Scientist: This site poses a chemical problem: a helical surface rich in leucine and tryptophan, interspersed with charged side chains. How does a binder cover the greasy parts while accommodating the charges? The target is the bacterial mobilization protein MobB, and our minibinder has 94 residues.

The target sequence is MDSQDRKPHTVRVRLTTAQLTDLRNQAQAANKSMSELIRLRATHQAVISHADDSTAQRIDQLGRLLKHLYPKDKGWASGDDRRRWWQLVEELRRTAAMLRRTP

The starting binder is SERSKIYSELIDTLVKLAKIPPKNSKIQLEALAAILESLAKTNFDGFDASELKREFKKLHSVIEGMYNDDDVTDEKREILDKILKTIEKILKKL

The two are predicted to dock like this:
Amino acid sequence: MDSQDRKPHTVRVRLTTAQLTDLRNQAQAANKSMSELIRLRATHQAVISHADDSTAQRIDQLGRLLKHLYPKDKGWASGDDRRRWWQLVEELRRTAAMLRRTP
Amino acid sequence: SERSKIYSELIDTLVKLAKIPPKNSKIQLEALAAILESLAKTNFDGFDASELKREFKKLHSVIEGMYNDDDVTDEKREILDKILKTIEKILKKL
Repeated sequence: MDSQDRKPHTVRVRLTTAQLTDLRNQAQAANKSMSELIRLRATHQAVISHADDSTAQRIDQLGRLLKHLYPKDKGWASGDDRRRWWQLVEELRRTAAMLRRTP
Repeated sequence: SERSKIYSELIDTLVKLAKIPPKNSKIQLEALAAILESLAKTNFDGFDASELKREFKKLHSVIEGMYNDDDVTDEKREILDKILKTIEKILKKL
């Protein structure tokens, strides 16, 4: 049976119940089909859970907002406050990157 | 686990963020609320629940202090209330 998706090859594998459950959970968390998940894993492609990706996107948004609100000339912010502000922006960027790399 | 450590560090960073000026910025609070909505959808099964509870309780306490500040506007109080309710929902899951 031919497919319009240009994936003409099939491989069959036997899995334990635990392995199958684990793969289903990974696919659901990544919001991907089982076939797509298996292809990504088998070809060394990155997989990220939908919830972790959403959190990473929100962290990126917060980082951009903090850069916009950076208190360059605000009388209420000391130089130490501005330094801490920048440090938190960096921590947020690192956290988002870590979430995207962690399966 | 590594994933558990990442989320614990994130929450600690959010606690630090809530304490630096400008405190109670509307845009800052809306961004915090959005992150917490994402965390409420996160599956924490297998995490060290005690550590996560501690971090979320710290954040809850800081936000509750902001909510009770006499100088907070009604608009900001509404966002703070939403944040508090979201944290409480997460704590019930843990």

Colleague: Structures and binding effects here are a prediction model's presumably sensible guesses, not measurements. Each step mutates the best binder so far, which we call the reference.

Scientist: Start with Ser38Gly, in the binder's second helix. Is predicted binding tighter or looser?

Colleague: Looser. Ser38 hydrogen-bonds to the target's Ser54 and rests against its Thr55, whereas the glycine variant cannot be placed reliably. Losing the side chain and making the helix more flexible could both contribute.

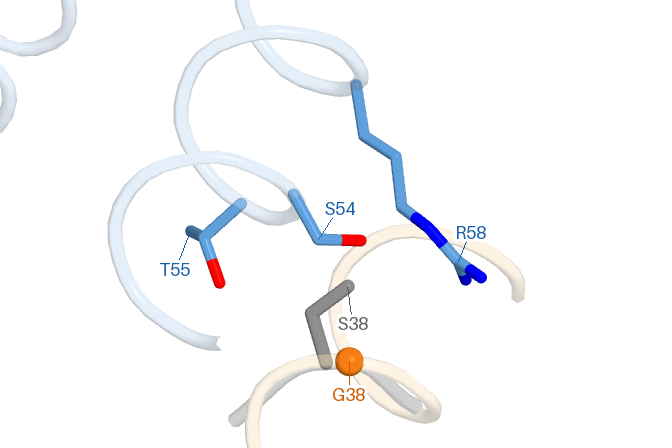
Ser38Gly near target Ser54, Thr55 and Arg58, with the old side chain gray, the new orange and target residues blue. These views use one predicted model apiece and draw its polar contacts as dashes; the text goes by what most predictions agree on, which may be fewer bonds.

Scientist: Do Arg3Tyr, Ile6Met and Pro21Leu together make the binder stickier in the model?

Colleague: No, far less sticky. In the first helix, Arg3 forms a salt bridge with the target's Asp52, and Ile6 lies against its Met98 and Leu99. The loop's Pro21 meets target Trp76 and Asp81. A charge, a branched side chain and a rigid loop residue go at once, and with no dependable placement, I cannot separate their effects.

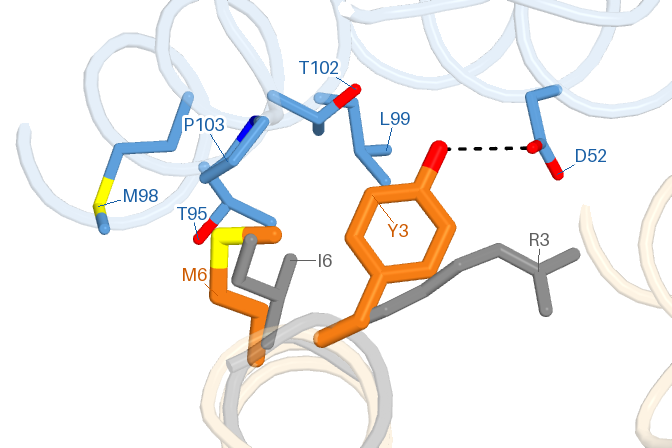
Arg3Tyr and Ile6Met near target Asp52, Met98 and Leu99.

Scientist: Does Ile6Arg alone leave predicted affinity intact?

Colleague: No, it drops steeply, and the model finds no convincing complex. The target's Met98 and Leu99 offer a hydrophobic surface that presumably suits isoleucine much better than a charged group needing water or a partner.

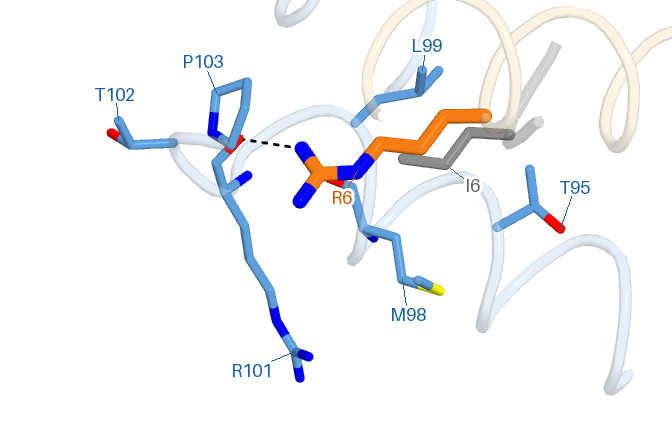
Ile6Arg near target Met98, Leu99 and Arg101.

Scientist: Is binding expected to tighten or loosen with Ser38Arg?

Colleague: Neither, really. Arginine loses the hydrogen bond but lies along the target's Ser54 and Thr55, while binder Ala31, Ala34 and Ile35 give up contacts. Given the glycine result, having a side chain here may matter more than that particular bond. The starting design remains the reference.

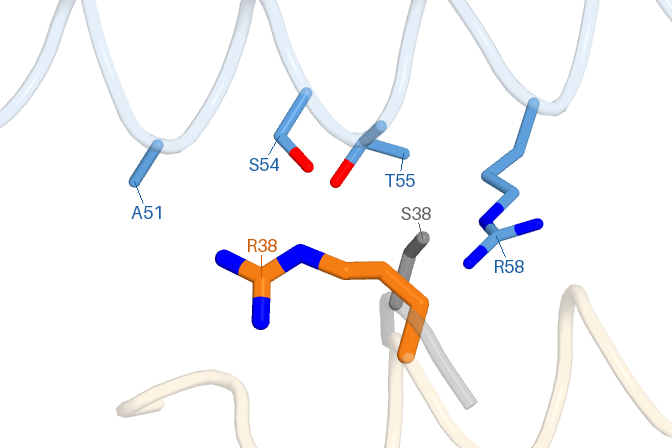
Ser38Arg near target Ser54, Thr55 and Arg58.

Scientist: Does Ser25Phe, in the loop between the helices, make the modelled binder stickier?

Colleague: No, about equally sticky. Serine only grazes the target's Leu69, and phenylalanine finds no lasting partner, while binder Pro21 slips off target Trp76 and Asp81. A hydrophobic ring probably offers little without a surface to cover. We keep serine.

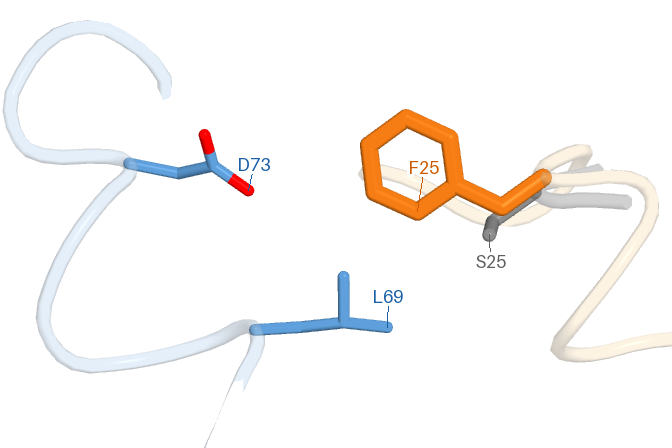
Ser25Phe near target Leu69 and Asp73.

Scientist: Does computed affinity survive Tyr7Leu, Ile20Met and Leu39Tyr?

Colleague: No, it falls sharply. In the reference, Tyr7 hydrogen-bonds to the target's Asp52 and touches its Leu99. Ile20 sits against target Trp85 and Leu88, and Leu39 brushes target Thr55. Leucine cannot supply tyrosine's hydrogen bond, which is one possible cause, but the variant's position is too uncertain to assign blame.

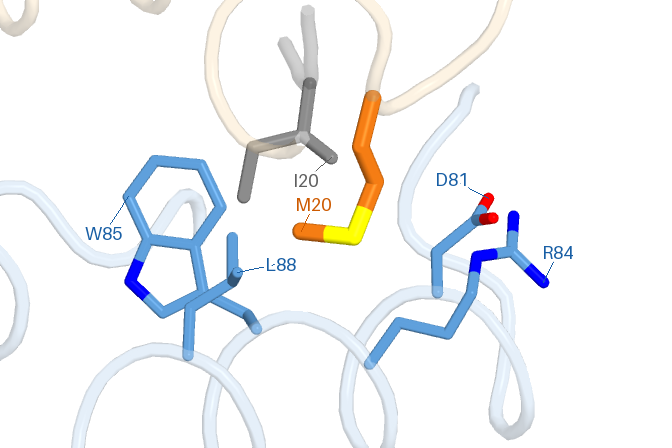
Ile20Met near target Arg84, Trp85 and Leu88.

Scientist: Tighter or looser predicted binding after Arg3Met and Leu17Tyr?

Colleague: Much looser, with no trustworthy arrangement. Methionine cannot form the salt bridge to target Asp52. Binder Leu17 nestles among the target's Leu62, Leu66 and Leu88, where a larger ring with a hydroxyl may fit poorly. Either mutation could be responsible.

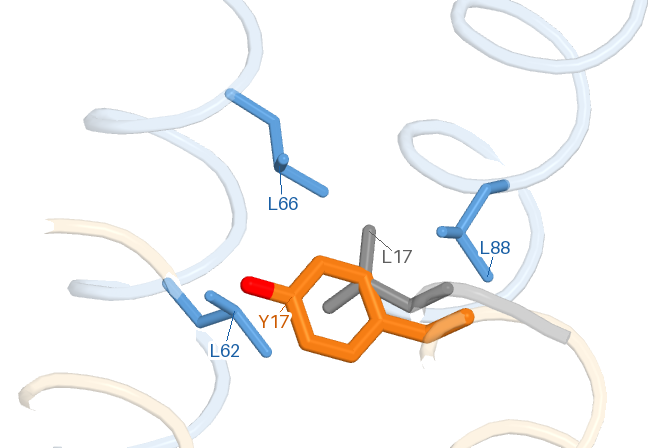
Leu17Tyr near target Leu62, Leu66 and Leu88.

Scientist: Are Arg3Lys and Ala31Leu expected to make the binder stickier?

Colleague: Yes, stickier, and this becomes the reference. Lys3 keeps the salt bridge to the target's Asp52, adds contact with its Thr102 and hydrogen-bonds to its Pro103 backbone. In the second helix, Leu31 reaches target Gln61 and Leu65 as well as the Leu62 that alanine touches. Binder Leu17 trades target Leu62 for Leu92. Both mutations add contacts, so neither can claim the credit yet.

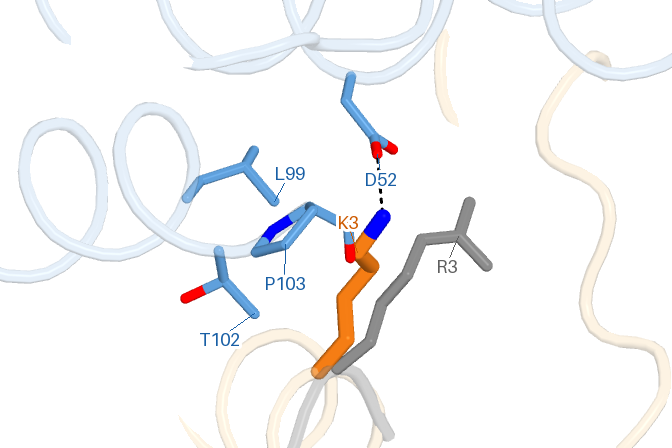
Arg3Lys near target Asp52, Thr102 and Pro103.

Scientist: Do Lys3Met, Gln28Trp and Leu39Val leave modelled affinity intact?

Colleague: No, it drops. Met3 still meets the target's Thr102 but loses the salt bridge and backbone hydrogen bond. Gln28 rests on target Leu69, whereas tryptophan only skims Leu62 and Leu65. Position 39 stays marginal beside target Thr55. The missing charge is a plausible cause, though it is not isolated.

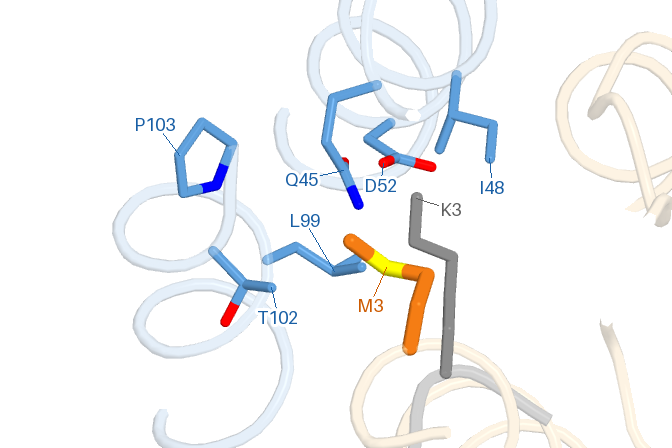
Lys3Met near target Asp52, Thr102 and Pro103.

Scientist: Does Leu31Gly tighten or loosen binding in the prediction?

Colleague: It tightens, giving a new reference. Glycine gives up the target's Gln61 and Leu65 and scarcely reaches its Leu62, while binder Leu17 returns from target Leu92 to Leu62. Perhaps less bulk lets the helices settle better, but the contacts don't really explain the gain. It does suggest that Lys3 drove the earlier improvement.

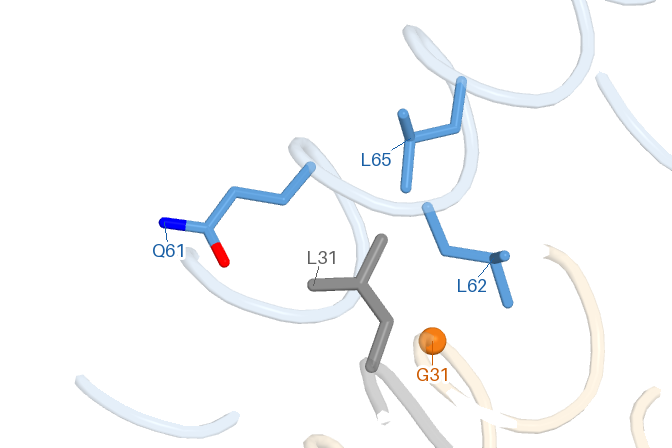
Leu31Gly near target Gln61, Leu62 and Leu65.

Scientist: Do Glu9Arg and Ile35Tyr make for a stickier binder in the model?

Colleague: No, a far less sticky one, with no reliable placement. Glu9, in the first helix, hardly reaches the target's Met98. Ile35, in the second, fits against its Arg58, Ile59 and Leu62. Crowding by tyrosine seems the likelier problem, although the charge reversal is mixed in.

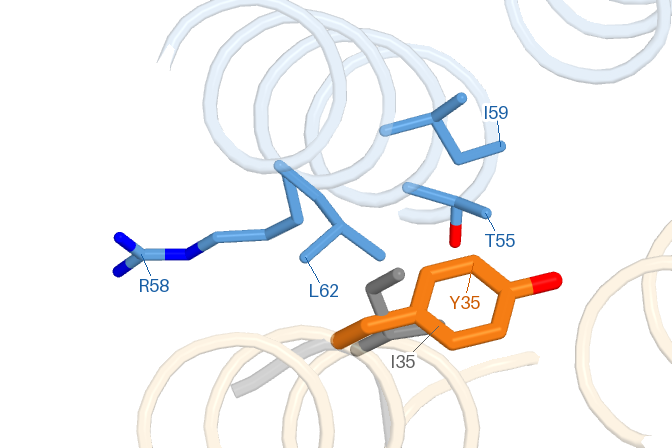
Ile35Tyr near target Arg58, Ile59 and Leu62.

Scientist: Is expected affinity intact with Glu9Arg, Ile20Met and Ala34Asn?

Colleague: It actually increases, so all three enter the reference. Flexible Met20 keeps the target's Trp85 and Leu88 and extends to its Arg84. Arg9 just grazes target Thr95. Asn34 retains alanine's backbone hydrogen bond to target Arg58 but loses the close packing there, while binder Ser38 gains contact with that arginine. No mutation is isolated, but Arg9 and Met20 look tolerable, pointing to their companions in the earlier losses.

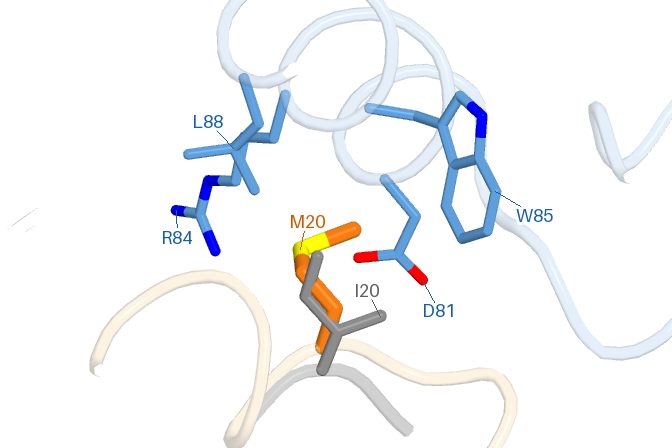
Ile20Met near target Asp81, Arg84, Trp85 and Leu88.

Scientist: Tighter or looser, by prediction, after Lys3Val and Ile35Val?

Colleague: Far looser, and the complex is no longer well defined. Valine cannot reproduce Lys3's polar bonds to the target's Asp52 and Pro103. At position 35, it offers one carbon less to the target's Ile59 and Leu62. Both losses may count.

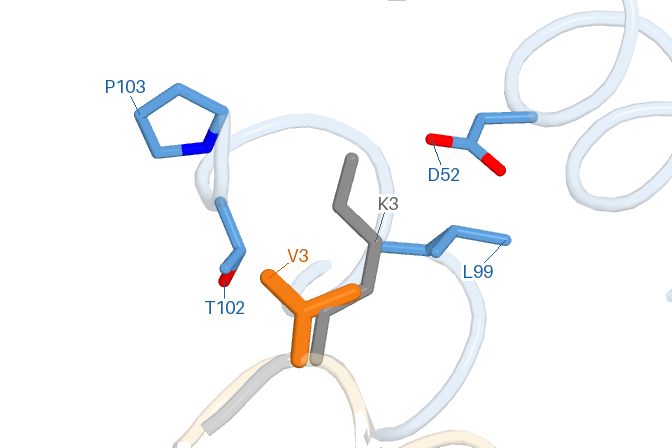
Lys3Val laid onto the earlier design's pose, near target Asp52, Thr102 and Pro103.

Scientist: Would Leu10Arg and Thr42Val be expected to make it stickier?

Colleague: No, much less sticky, without a credible binding position. Leu10, in the first helix, lies against the target's Ile59 and Thr95, where burying a charge is probably costly. Thr42, in a loop, only brushes target Ala51, Asp52 and Thr55, so I suspect the arginine more.

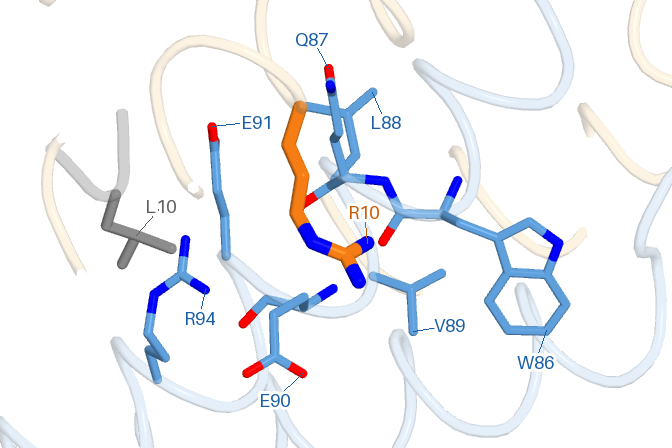
Leu10Arg laid onto the earlier design's pose, with target Gln87, Glu90, Glu91 and Arg94.

Scientist: Do Ser8Ala, Leu10Ala and Ile35Val preserve the computed affinity?

Colleague: No, it drops. Position 8 stays out of steady contact. Ala10 hardly reaches the target's Ile59 and Thr95, and Val35 keeps its Arg58 and Ile59 but loses Leu62. Binder Thr13 also loses its hydrogen bond to target Glu91. Binder Asn34 and Leu39 gain contacts, yet the shortened side chains appear to leave the interface underfilled.

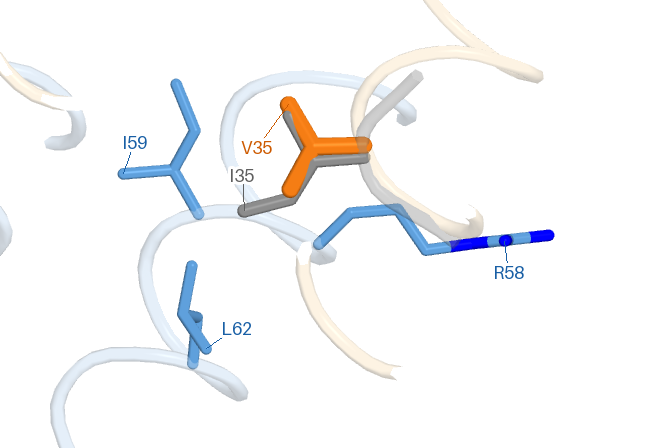
Ile35Val near target Arg58, Ile59 and Leu62.

Scientist: Is modelled binding tighter or looser with Lys3Arg, Met20Ile and Ser38Ala?

Colleague: Looser. Arg3 keeps the salt bridge to the target's Asp52 but loses its Thr102 and Pro103. Ile20 no longer reaches target Arg84. Ala38 still touches target Thr55 and Arg58, but lacks the hydrogen bond that serine now makes to Thr55. Each gives something up, so the cost may be shared.

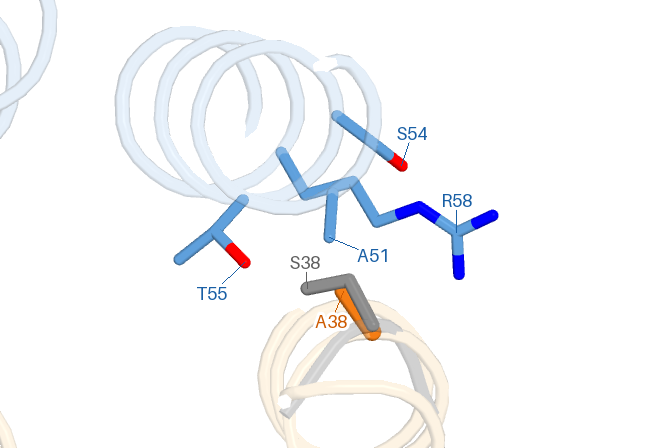
Ser38Ala near target Ser54, Thr55 and Arg58.

Scientist: Does Leu10Tyr alone make the binder stickier, as predicted by the model?

Colleague: No, far less sticky. Tyrosine adds the target's Thr55 and Leu92 to leucine's Ile59 and Thr95. But binder Met20 loses target Arg84, Asn34 loses its backbone bond to target Arg58, and Ile35 loses target Ile59. The ring probably wedges the surfaces apart. Taken with the arginine and alanine variants, this suggests a need for a medium-sized hydrophobic side chain.

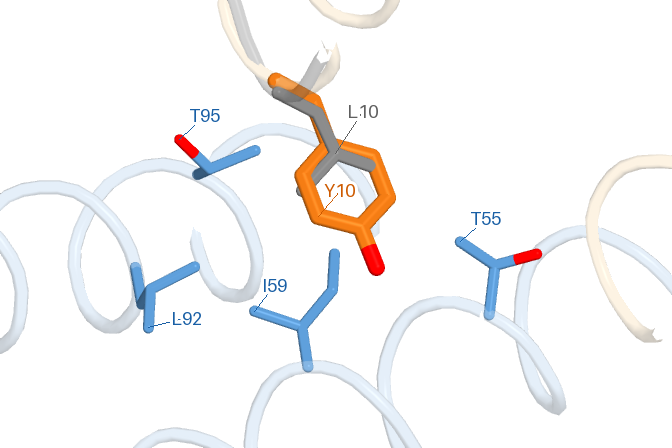
Leu10Tyr near target Thr55, Ile59, Leu92 and Thr95.

Scientist: Do Asn24Leu, Ile27Glu and Glu30Lys leave predicted affinity intact?

Colleague: It actually rises, and all three are kept. In the loop, Leu24 meets the target's Trp85, where asparagine has no steady partner. In the second helix, position 27 shifts from target Leu65 to Leu69, and position 30 remains unengaged. Binder Gln28 now hydrogen-bonds to the target's Leu65 backbone, and binder Leu17 exchanges target Leu62 for Trp85. Better coverage of that tryptophan is a reasonable explanation, though the mutations come as a group.

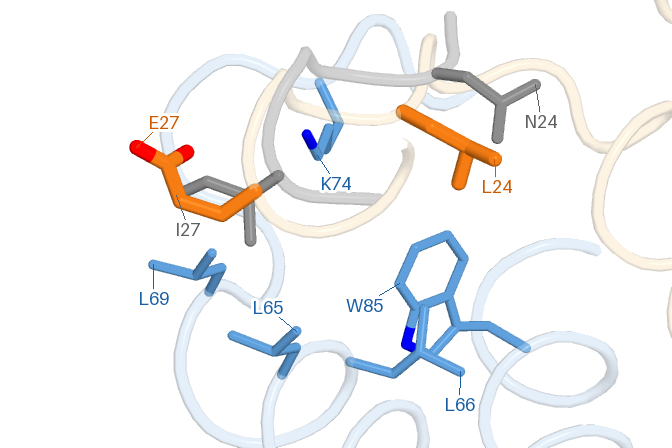
Ile27Glu and Asn24Leu near target Leu65, Leu69 and Trp85.

Scientist: Which design comes out best overall?

Colleague: That last one, with a confidently modelled interface and far better predicted binding than the start. It carries Arg3Lys, Glu9Arg, Ile20Met, Asn24Leu, Ile27Glu, Glu30Lys, Ala31Gly and Ala34Asn.

Its sequence is SEKSKIYSRLIDTLVKLAKMPPKLSKEQLKGLANILESLAKTNFDGFDASELKREFKKLHSVIEGMYNDDDVTDEKREILDKILKTIEKILKKL

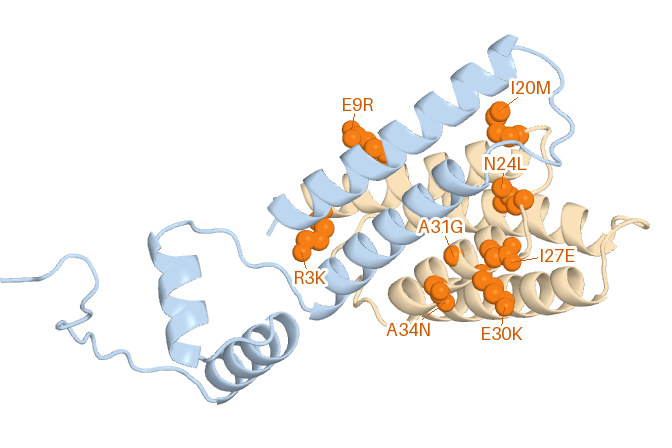
The final complex, with the target pale blue, the binder pale orange and side chains that differ from the start as orange spheres.

Scientist: So what does this target want from a binder?

Colleague: The predictions favor a closely fitted aliphatic center: binder Ile6 against target Met98 and Leu99, Leu10 against target Ile59 and Thr95, and Ile35 against target Ile59 and Leu62. Binder Leu17, Met20, Pro22 and Leu24 surround the target's Trp85. Polar residues secure the edges, with binder Lys3 linking target Asp52 and the Pro103 backbone, Tyr7 also bonding to Asp52, Thr13 to target Glu91, and Ser38 to target Thr55. Binder position 31 does better with glycine than leucine.

The predictions argue against arginine at binder position 6, tyrosine at 10 and glycine at 38. On weaker evidence from combined mutations, they also disfavor removing the positive charge at 3, burying one at 10, placing aromatic rings at 17 or 35, and shortening 10 and 35. Extra contacts appear to help only when the neighboring residues can keep their fit.